The site on this gammaproteobacterial phosphate transport regulator poses an awkward chemical problem. Its helices mix acidic and basic side chains with only scattered hydrophobic ones, so a binder has to match both kinds of charge and pay for the water it displaces.

The target sequence is: MVVNFGIPEEMQEEFLHYVKRSLDAIHQAHRVIEEMDKLLETGFKGRELKLVNDMIQELDSIEDDTDQMQIKLRKMLYTIESRYNPIDVMFLYKIIEWVGVLADQAQRVGSRIELMLARS

The binder, a 120-residue nanobody, starts as: QVQLQESGGGLVQAGGSLRLSCAASGSFIFTAEKGWYRQAPGKQRELVAAIDSYGDTRYANSVKGRFTISRDNAANTVYLQMNSLKPEDTAVYYCNVMRSRYSKNAADYWGQGTQVTVSS

The two are predicted to dock like this:
């Protein structure tokens, strides 16, 4: 915890779901990378290729979730922000953005691998 | 894709126990929330229990304290331990893998269902 403030009670459950789903994106991207080692050994064919493509599709679905969760959290914060310290609100908007960037970066790993596989 | 196979259903006397299993095949369900739903004749399908990839669980109020969901990631299997069974628990129980909460393009995966019948 970088700043000693709590997540507003109104947002705590949704924020937890957002963080978990963003971590899901990172973990899925890591699994895609791990499966790429197996693809390199098999020559980018067969069951392993379909497996990686399916995992990338799932990663896209995870990132869709995080995008919608971010929108929902920003709307929730907007409706309550006047009741909180402005500096804390600014930090909270930044935290919401930063968590989303992590999920976005994970999805980009999948997209680059997908393009690589399409050229094979 | 993911295929789900339920097992462990059957006939049991009230107060008895059953353990349902759901074996999954497929490569990308590791980050998804998994769960059990049930549908009694003439009623809507309802959530019974769910577990996420971080081990956090949620239960329908009607089964709290009696049912326990668990998972074995190595076997790609989800379990539902049902204790102190009541006639109102009689239903077809379905295994579910929730791919996305917000993406309209990602349909959930469902098993074929297993019948649980609790006699008086």
């Amino acid at each position: 915890m970088v700043v000693n403030f709590g997540i507003p009670e109104e947002m705590q459950e949704e924020f937890l779901h957002y963080v978990k789903r963003s971590l899901d994106a990172i973990h899925q991207a890591h699994r895609v990378i791990e499966e790429m080692d197996k693809l390199l050994e098999t020559g980018f064919k067969g069951r392993e290729l379909k497996l990686v493509n399916d995992m990338i599709q799932e990663l896209d679905s995870i990132e869709d979730d995080t995008d919608q969760m971010q929108i929902k959290l920003r709307k929730m914060l907007y409706t309550i922000e006047s009741r909180y310290n402005p500096i804390d609100v600014m930090f909270l908007y930044k935290i919401i953005e930063w968590v989303g960037v992590l999920a976005d970066q994970a999805q980009r790993v999948g997209s680059r691998i997908e393009l690589m596989l399409a050229r094979s | 894709q993911v295929q789900l196979q339920e097992s462990g259903g059957g006939l049991v006397q009230a107060g008895g126990s059953l353990r349902l299993s759901c074996a999954a095949s497929g490569s990308f369900i590791f980050t998804a929330e998994k769960g059990w739903y049930r549908q009694a004749p003439g009623k809507q399908r309802e959530l019974v229990a769910a577990i996420d990839s971080y081990g956090d669980t949620r239960y329908a109020n009607s089964v709290k304290g009696r049912f326990t969901i668990s998972r074995d990631n190595a076997a790609n299997t989800v379990y539902l331990q049902m204790n102190s069974l009541k006639p109102e628990d009689t239903a077809v129980y379905y295994c579910n893998v929730m791919r996305s909460r917000y993406s309209k393009n990602a349909a959930d995966y469902w098993g074929q269902g297993t019948q649980v019948t609790v006699s008086s």

Residues are numbered sequentially along each chain, not by an antibody scheme. All structures are predictions, and every effect on binding is computed from them, not measured.

We begin with F28H+Y54R. In the binder's CDR1, Phe28 lies against target Asp54, Met55 and Glu58, while Tyr54 in CDR2 touches target Lys20 and His27 and hydrogen-bonds to Asp24 and the helix backbone. Think of this pair as a large predicted downgrade. The variant cannot be placed reliably, so the loss of aromatic packing is only a plausible cause.

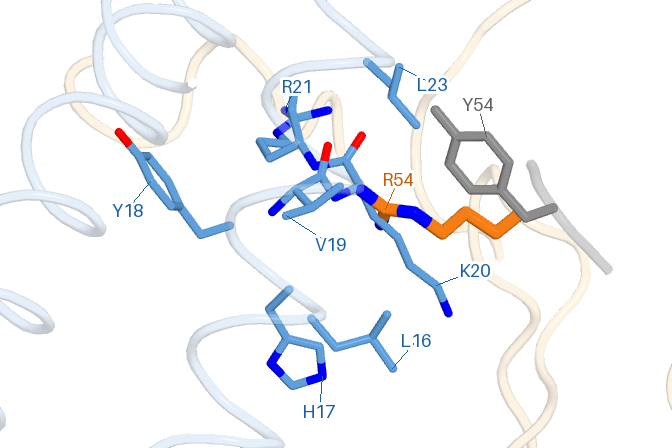
Y54R laid onto the earlier pose near target Lys20 and Leu23, with the old side chain gray, the new one orange and target residues blue. The close-ups each come from a single predicted structure, whose polar contacts are dashed; the text follows the consensus of the predictions, so the two can differ.

The next step, S27A+T31Q+S100R, changes CDR1 residues resting on target Leu51 and Asp24, and a CDR3 serine hydrogen-bonded to target Asp65. Predicted affinity falls far below that of the starting design. No convincing complex emerges, perhaps because the longer glutamine and arginine crowd the interface.

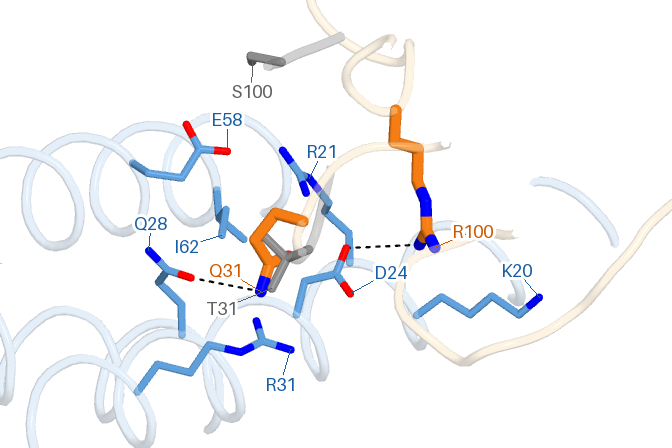
T31Q and S100R, with target residues including Arg21, Asp24 and Glu58.

In S27F+F30Y+S103K, the outgoing Ser27 touches target Leu51, Phe30 leans on target Arg31, and Ser103 in CDR3 hydrogen-bonds to target Asp64. The prediction is much weaker binding. Replacing small serines with bulky residues may be the trouble, but the docking is too uncertain to tell.

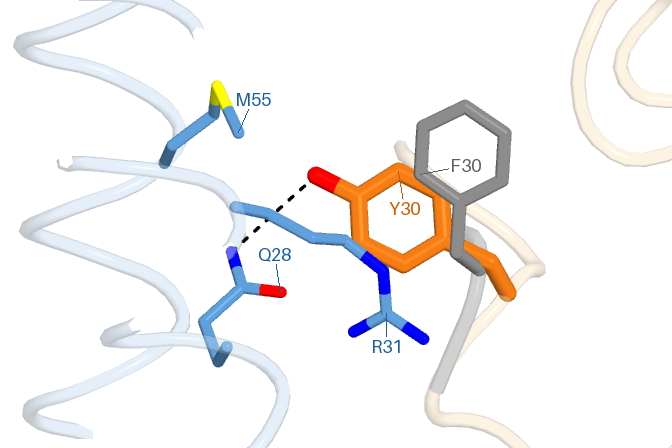
F30Y beside target Gln28, Arg31 and Met55.

I29V+S53Y+D108S alters each loop of the starting design. Binder Ile29 and Asp108 have no lasting contacts, and Ser53 in CDR2 only grazes target Asp24. Count this as a predicted upgrade, and the best design so far. The new Tyr53 rests against target His27 and hydrogen-bonds to it. The pose also shifts: binder Ser27 gains target Gln28 and Asp54, while binder Phe28 leaves Asp54. A ring reaching where serine could not is a likely explanation, though the other mutations may contribute.

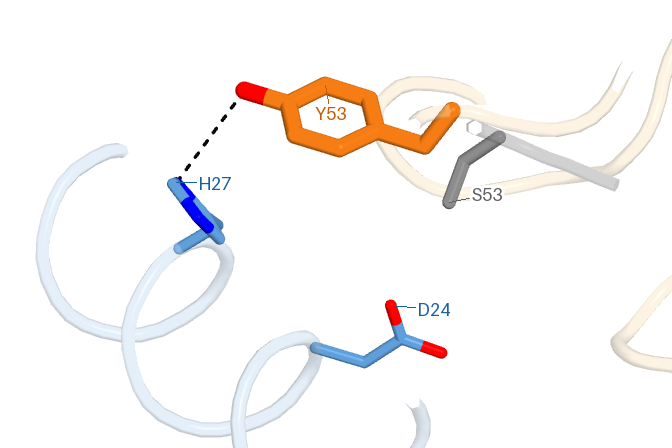
S53Y with target Asp24 and His27.

On that background comes Y54K+S100T. Binder Tyr54 still makes its hydrogen bonds and covers target Lys20, Leu23 and His27, whereas binder Ser100 now just brushes target Arg21. Modelled affinity drops steeply. There is no trustworthy pose to inspect, but lysine would remove the ring and bring positive charge toward target Lys20.

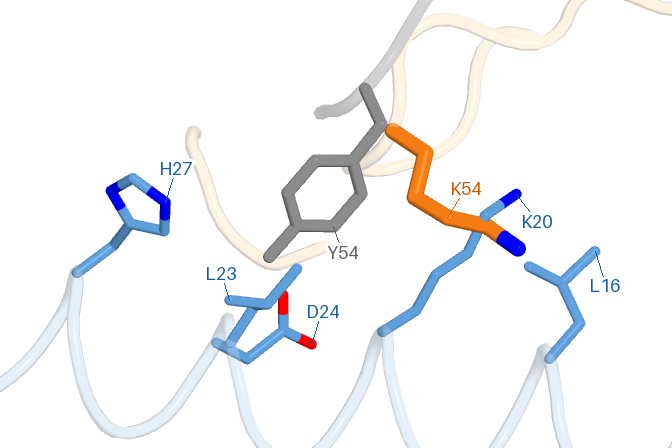
Y54K laid onto the earlier pose, near target Lys20, Leu23, Asp24 and His27.

S100N+S103T changes the same lightly engaged CDR3 serine along with Ser103, now hydrogen-bonded to target Asp65. The prediction is stronger binding, and both mutations are kept. Asn100 skims target Arg21, Glu58, Ser61 and Asp65, while Thr103 trades the hydrogen bond for simple contact with Asp65. These modest changes do not explain the gain.

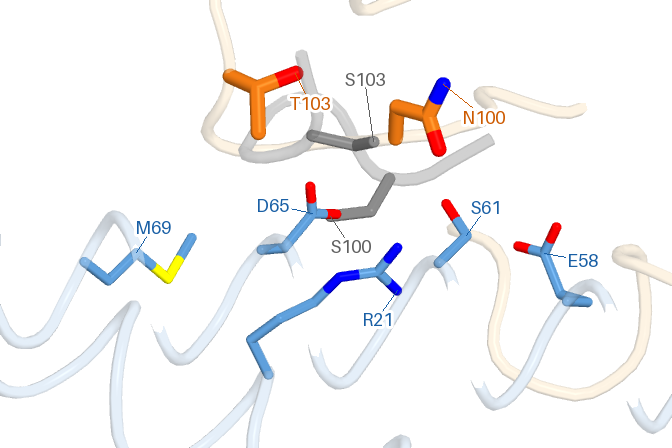
S100N and S103T, with target Arg21, Glu58, Ser61, Asp65 and Met69.

With T31I+R101P, the binder gives up a CDR1 threonine lying on target Asp24 and a CDR3 arginine that hardly reaches target Met69. Think of it as an upgrade in predicted binding, so it becomes the best design so far. Neither new residue holds a contact, but binder Tyr102 now settles against target Arg21. The benefit may be indirect, with proline perhaps stiffening the loop in a useful shape.

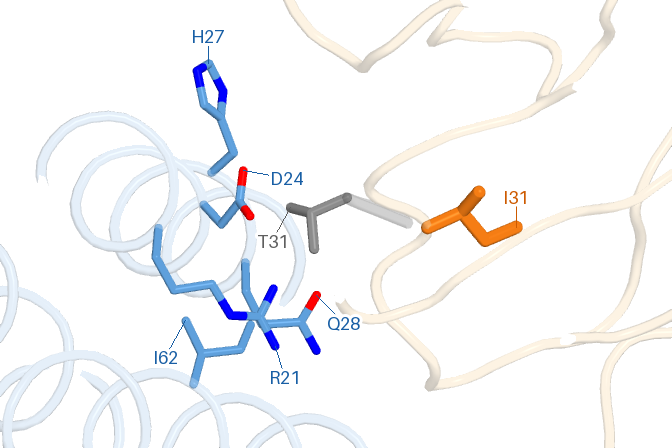
T31I, with target residues including Asp24, His27 and Gln28.

Next is F30L+D56L. By now binder Phe30 nestles among target Asp24, His27, Gln28 and Ile62, and Asp56 in CDR2 forms a salt bridge with target Lys20. Computed affinity decreases sharply. Leu30 lies against target Arg31 instead, and Leu56 scarcely meets Lys20. Binder Ile31 picks up target Gln28, but binder Tyr54 loses its hold on Lys20. Removing both a seated ring and a charge pair probably loosens the two loops.

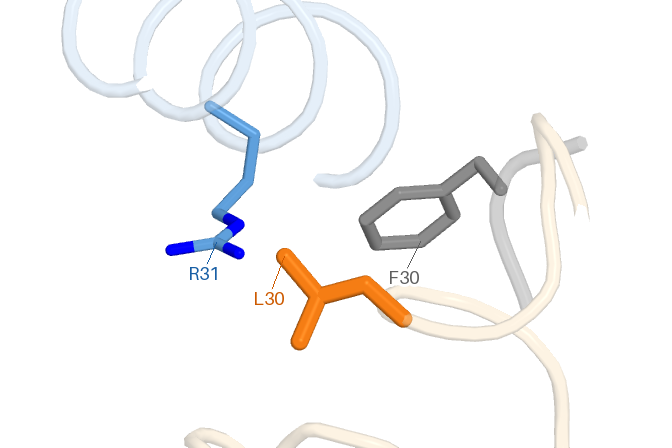
F30L beside target Arg31, with the old binder laid onto the new pose.

S27K+N100W+Y102N spans CDR1 and CDR3. Ser27 has a backbone hydrogen bond with target Arg31, Asn100 touches target Arg21 and bonds to Asp65, and Tyr102 spreads over target His17, Lys20, Arg21 and Met69. The predicted call is greatly reduced binding. Lys27 meets target Asp54 and Trp100 stays on Arg21, but Asn102 holds nothing. Binder Lys104 and Asn105 find target Asp64 and Asp65, which apparently cannot offset the missing ring and the contacts lost by binder Phe30 and Tyr54.

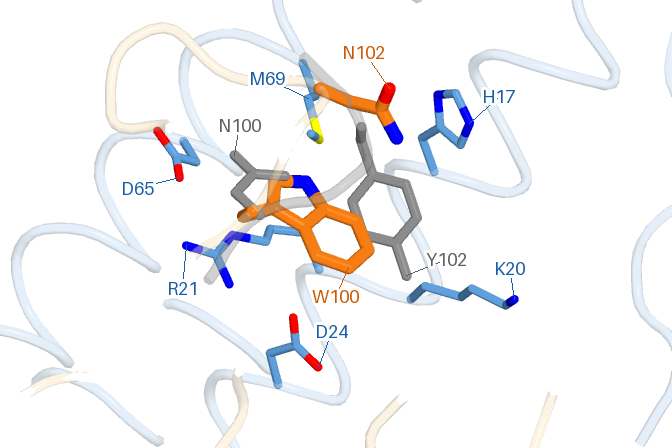
N100W and Y102N, with target residues including His17, Lys20, Arg21 and Met69.

F30L+R99L+Y102W replaces the binder rings on the target's His27 and His17 patches, plus Arg99 in CDR3, which pairs with target Glu58 and hydrogen-bonds to Ser61. Read it as a major predicted downgrade. No dependable binding mode is found. Leucine would spare position 99 its repulsion from target Arg21, but that presumably counts for less than the lost salt bridge and altered rings.

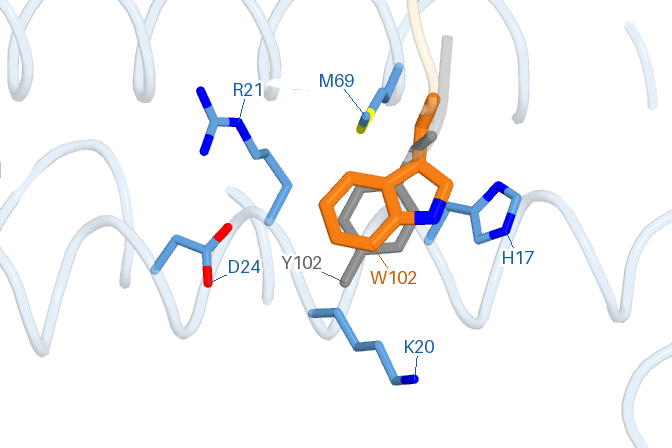
Y102W among target His17, Lys20, Arg21, Asp24 and Met69.

F28V+Y54R+Y102F changes an aromatic in each loop: Phe28 on target Asp54 and Met55, and the two tyrosines that share target Lys20. Expected affinity is far below that of the best design so far. The placement is unreliable, and the mild Y102F cannot be judged alongside two drastic changes.

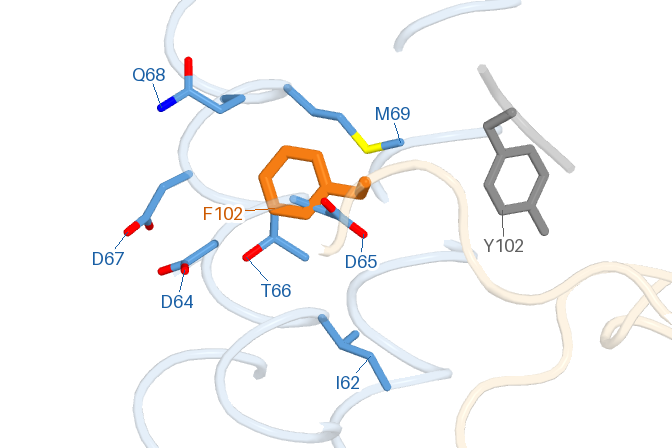
Y102F laid onto the earlier pose, with target residues including Asp65, Gln68 and Met69.

In F28Y+N100R+T103S, binder Phe28 starts from the same patch, Asn100 from target Arg21 and Asp65, and Thr103 has no regular partner. Binding is predicted to weaken greatly. Tyr28 sits on target Glu58, Arg100 pairs with target Asp24, and Ser103 bonds to target Asp65. Meanwhile binder Phe30 loses target His27 and binder Tyr102 loses target Arg21, suggesting that the new polar contacts come at the expense of ring packing.

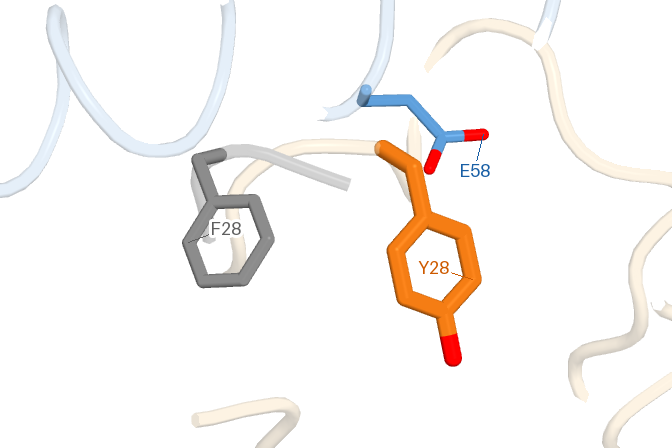
F28Y beside target Glu58, with the old binder laid onto the new pose.

N100S+A106S stays within CDR3, replacing the asparagine bonded to target Asp65 and an alanine without a stable contact. Think of it as neutral for predicted binding; it is not carried forward. Ser100 still touches target Arg21 but lacks the hydrogen bond, which therefore seems dispensable here.

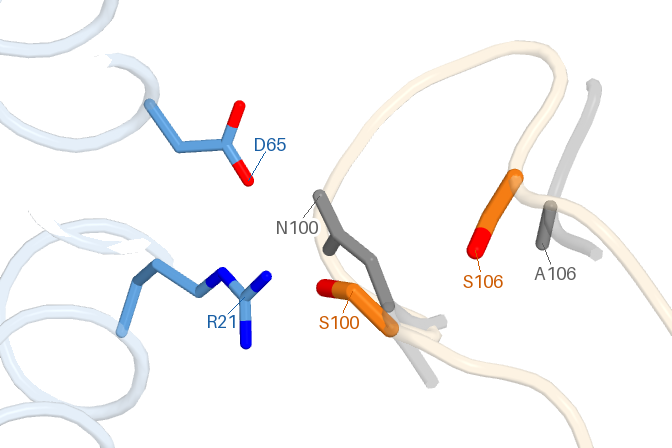
N100S and A106S, with target Arg21 and Asp65.

S27E+D56E puts glutamates in place of the serine backbone-bonded to target Arg31 and the aspartate paired with target Lys20. Modelled affinity roughly matches that of the best design so far, which stays in place. Both interactions survive, although binder Tyr54 no longer leans on Lys20. Presumably the backbone bond tolerates the new side chain, and either acid can reach the flexible lysine.

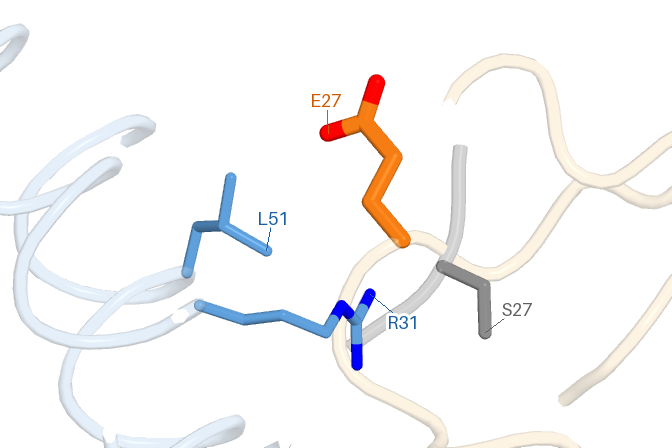
S27E with target Arg31 and Leu51.

Y54L+R99M substitutes nonpolar side chains for the tyrosine bonded to target Asp24 and the arginine paired with target Glu58. The prediction is a severe loss of binding. The complex is poorly defined, plausibly because neither replacement can make the old side-chain hydrogen bonds.

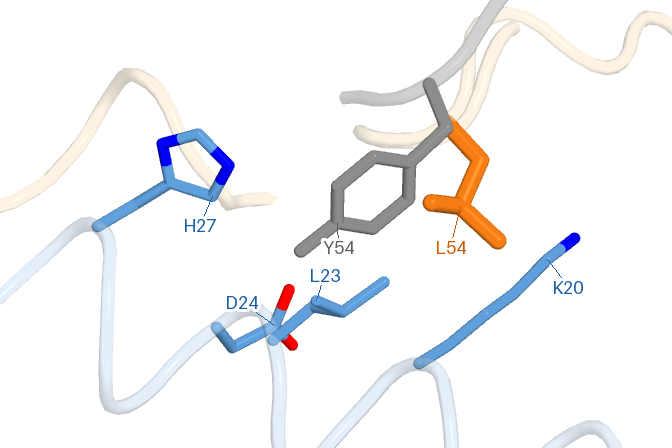
Y54L laid onto the earlier pose, near target Lys20, Leu23, Asp24 and His27.

F30L+A32S+Y54L exchanges two rings that touch target His27, along with a CDR1 alanine in glancing contact with target Arg21 and Asp24. Take this as a large predicted downgrade. The binder finds no credible seat. Leucine may be a poor substitute for a flat ring here, though neither leucine is tested alone.

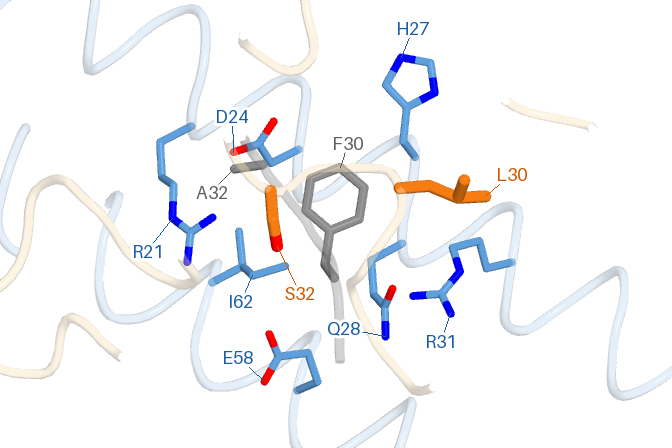
F30L and A32S laid onto the earlier pose, with target residues including Asp24, His27, Gln28 and Ile62.

The best design overall carries I29V+T31I+S53Y+S100N+R101P+S103T+D108S and is predicted to bind far better than the starting nanobody.

Its sequence is: QVQLQESGGGLVQAGGSLRLSCAASGSFVFIAEKGWYRQAPGKQRELVAAIDYYGDTRYANSVKGRFTISRDNAANTVYLQMNSLKPEDTAVYYCNVMRNPYTKNAASYWGQGTQVTVSS

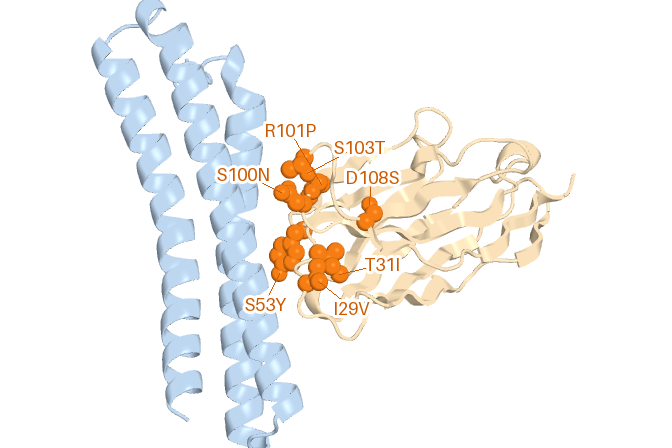
The whole final complex, with the target pale blue, the binder pale orange and side chains that differ from the start as orange spheres.

For all the charge on this target, the predictions favor a binder that lays aromatic rings along its helices. Binder Phe28 covers target Asp54 and Met55, Phe30 sits by target His27 and Ile62, Tyr53 also meets His27, and Tyr102 spans target His17, Lys20, Arg21 and Met69. Binder Tyr54 combines packing with hydrogen bonds to target Asp24 and the helix backbone. Around the rings, the favored charges are acids at binder positions 52 and 56 for target Lys20, and arginine at 99 for target Glu58.

The models leave room for serine or glutamate at binder position 27, either acid at 56, and asparagine or serine at 100. They disfavor variants that remove the rings at 28, 30, 54 or 102, strip the charge from 56 or 99, or put a bulky residue at 100. Those mutations always come with others, so their individual costs are uncertain, but the pattern favors keeping the rings and salt bridges and exploring the lightly engaged positions beside them.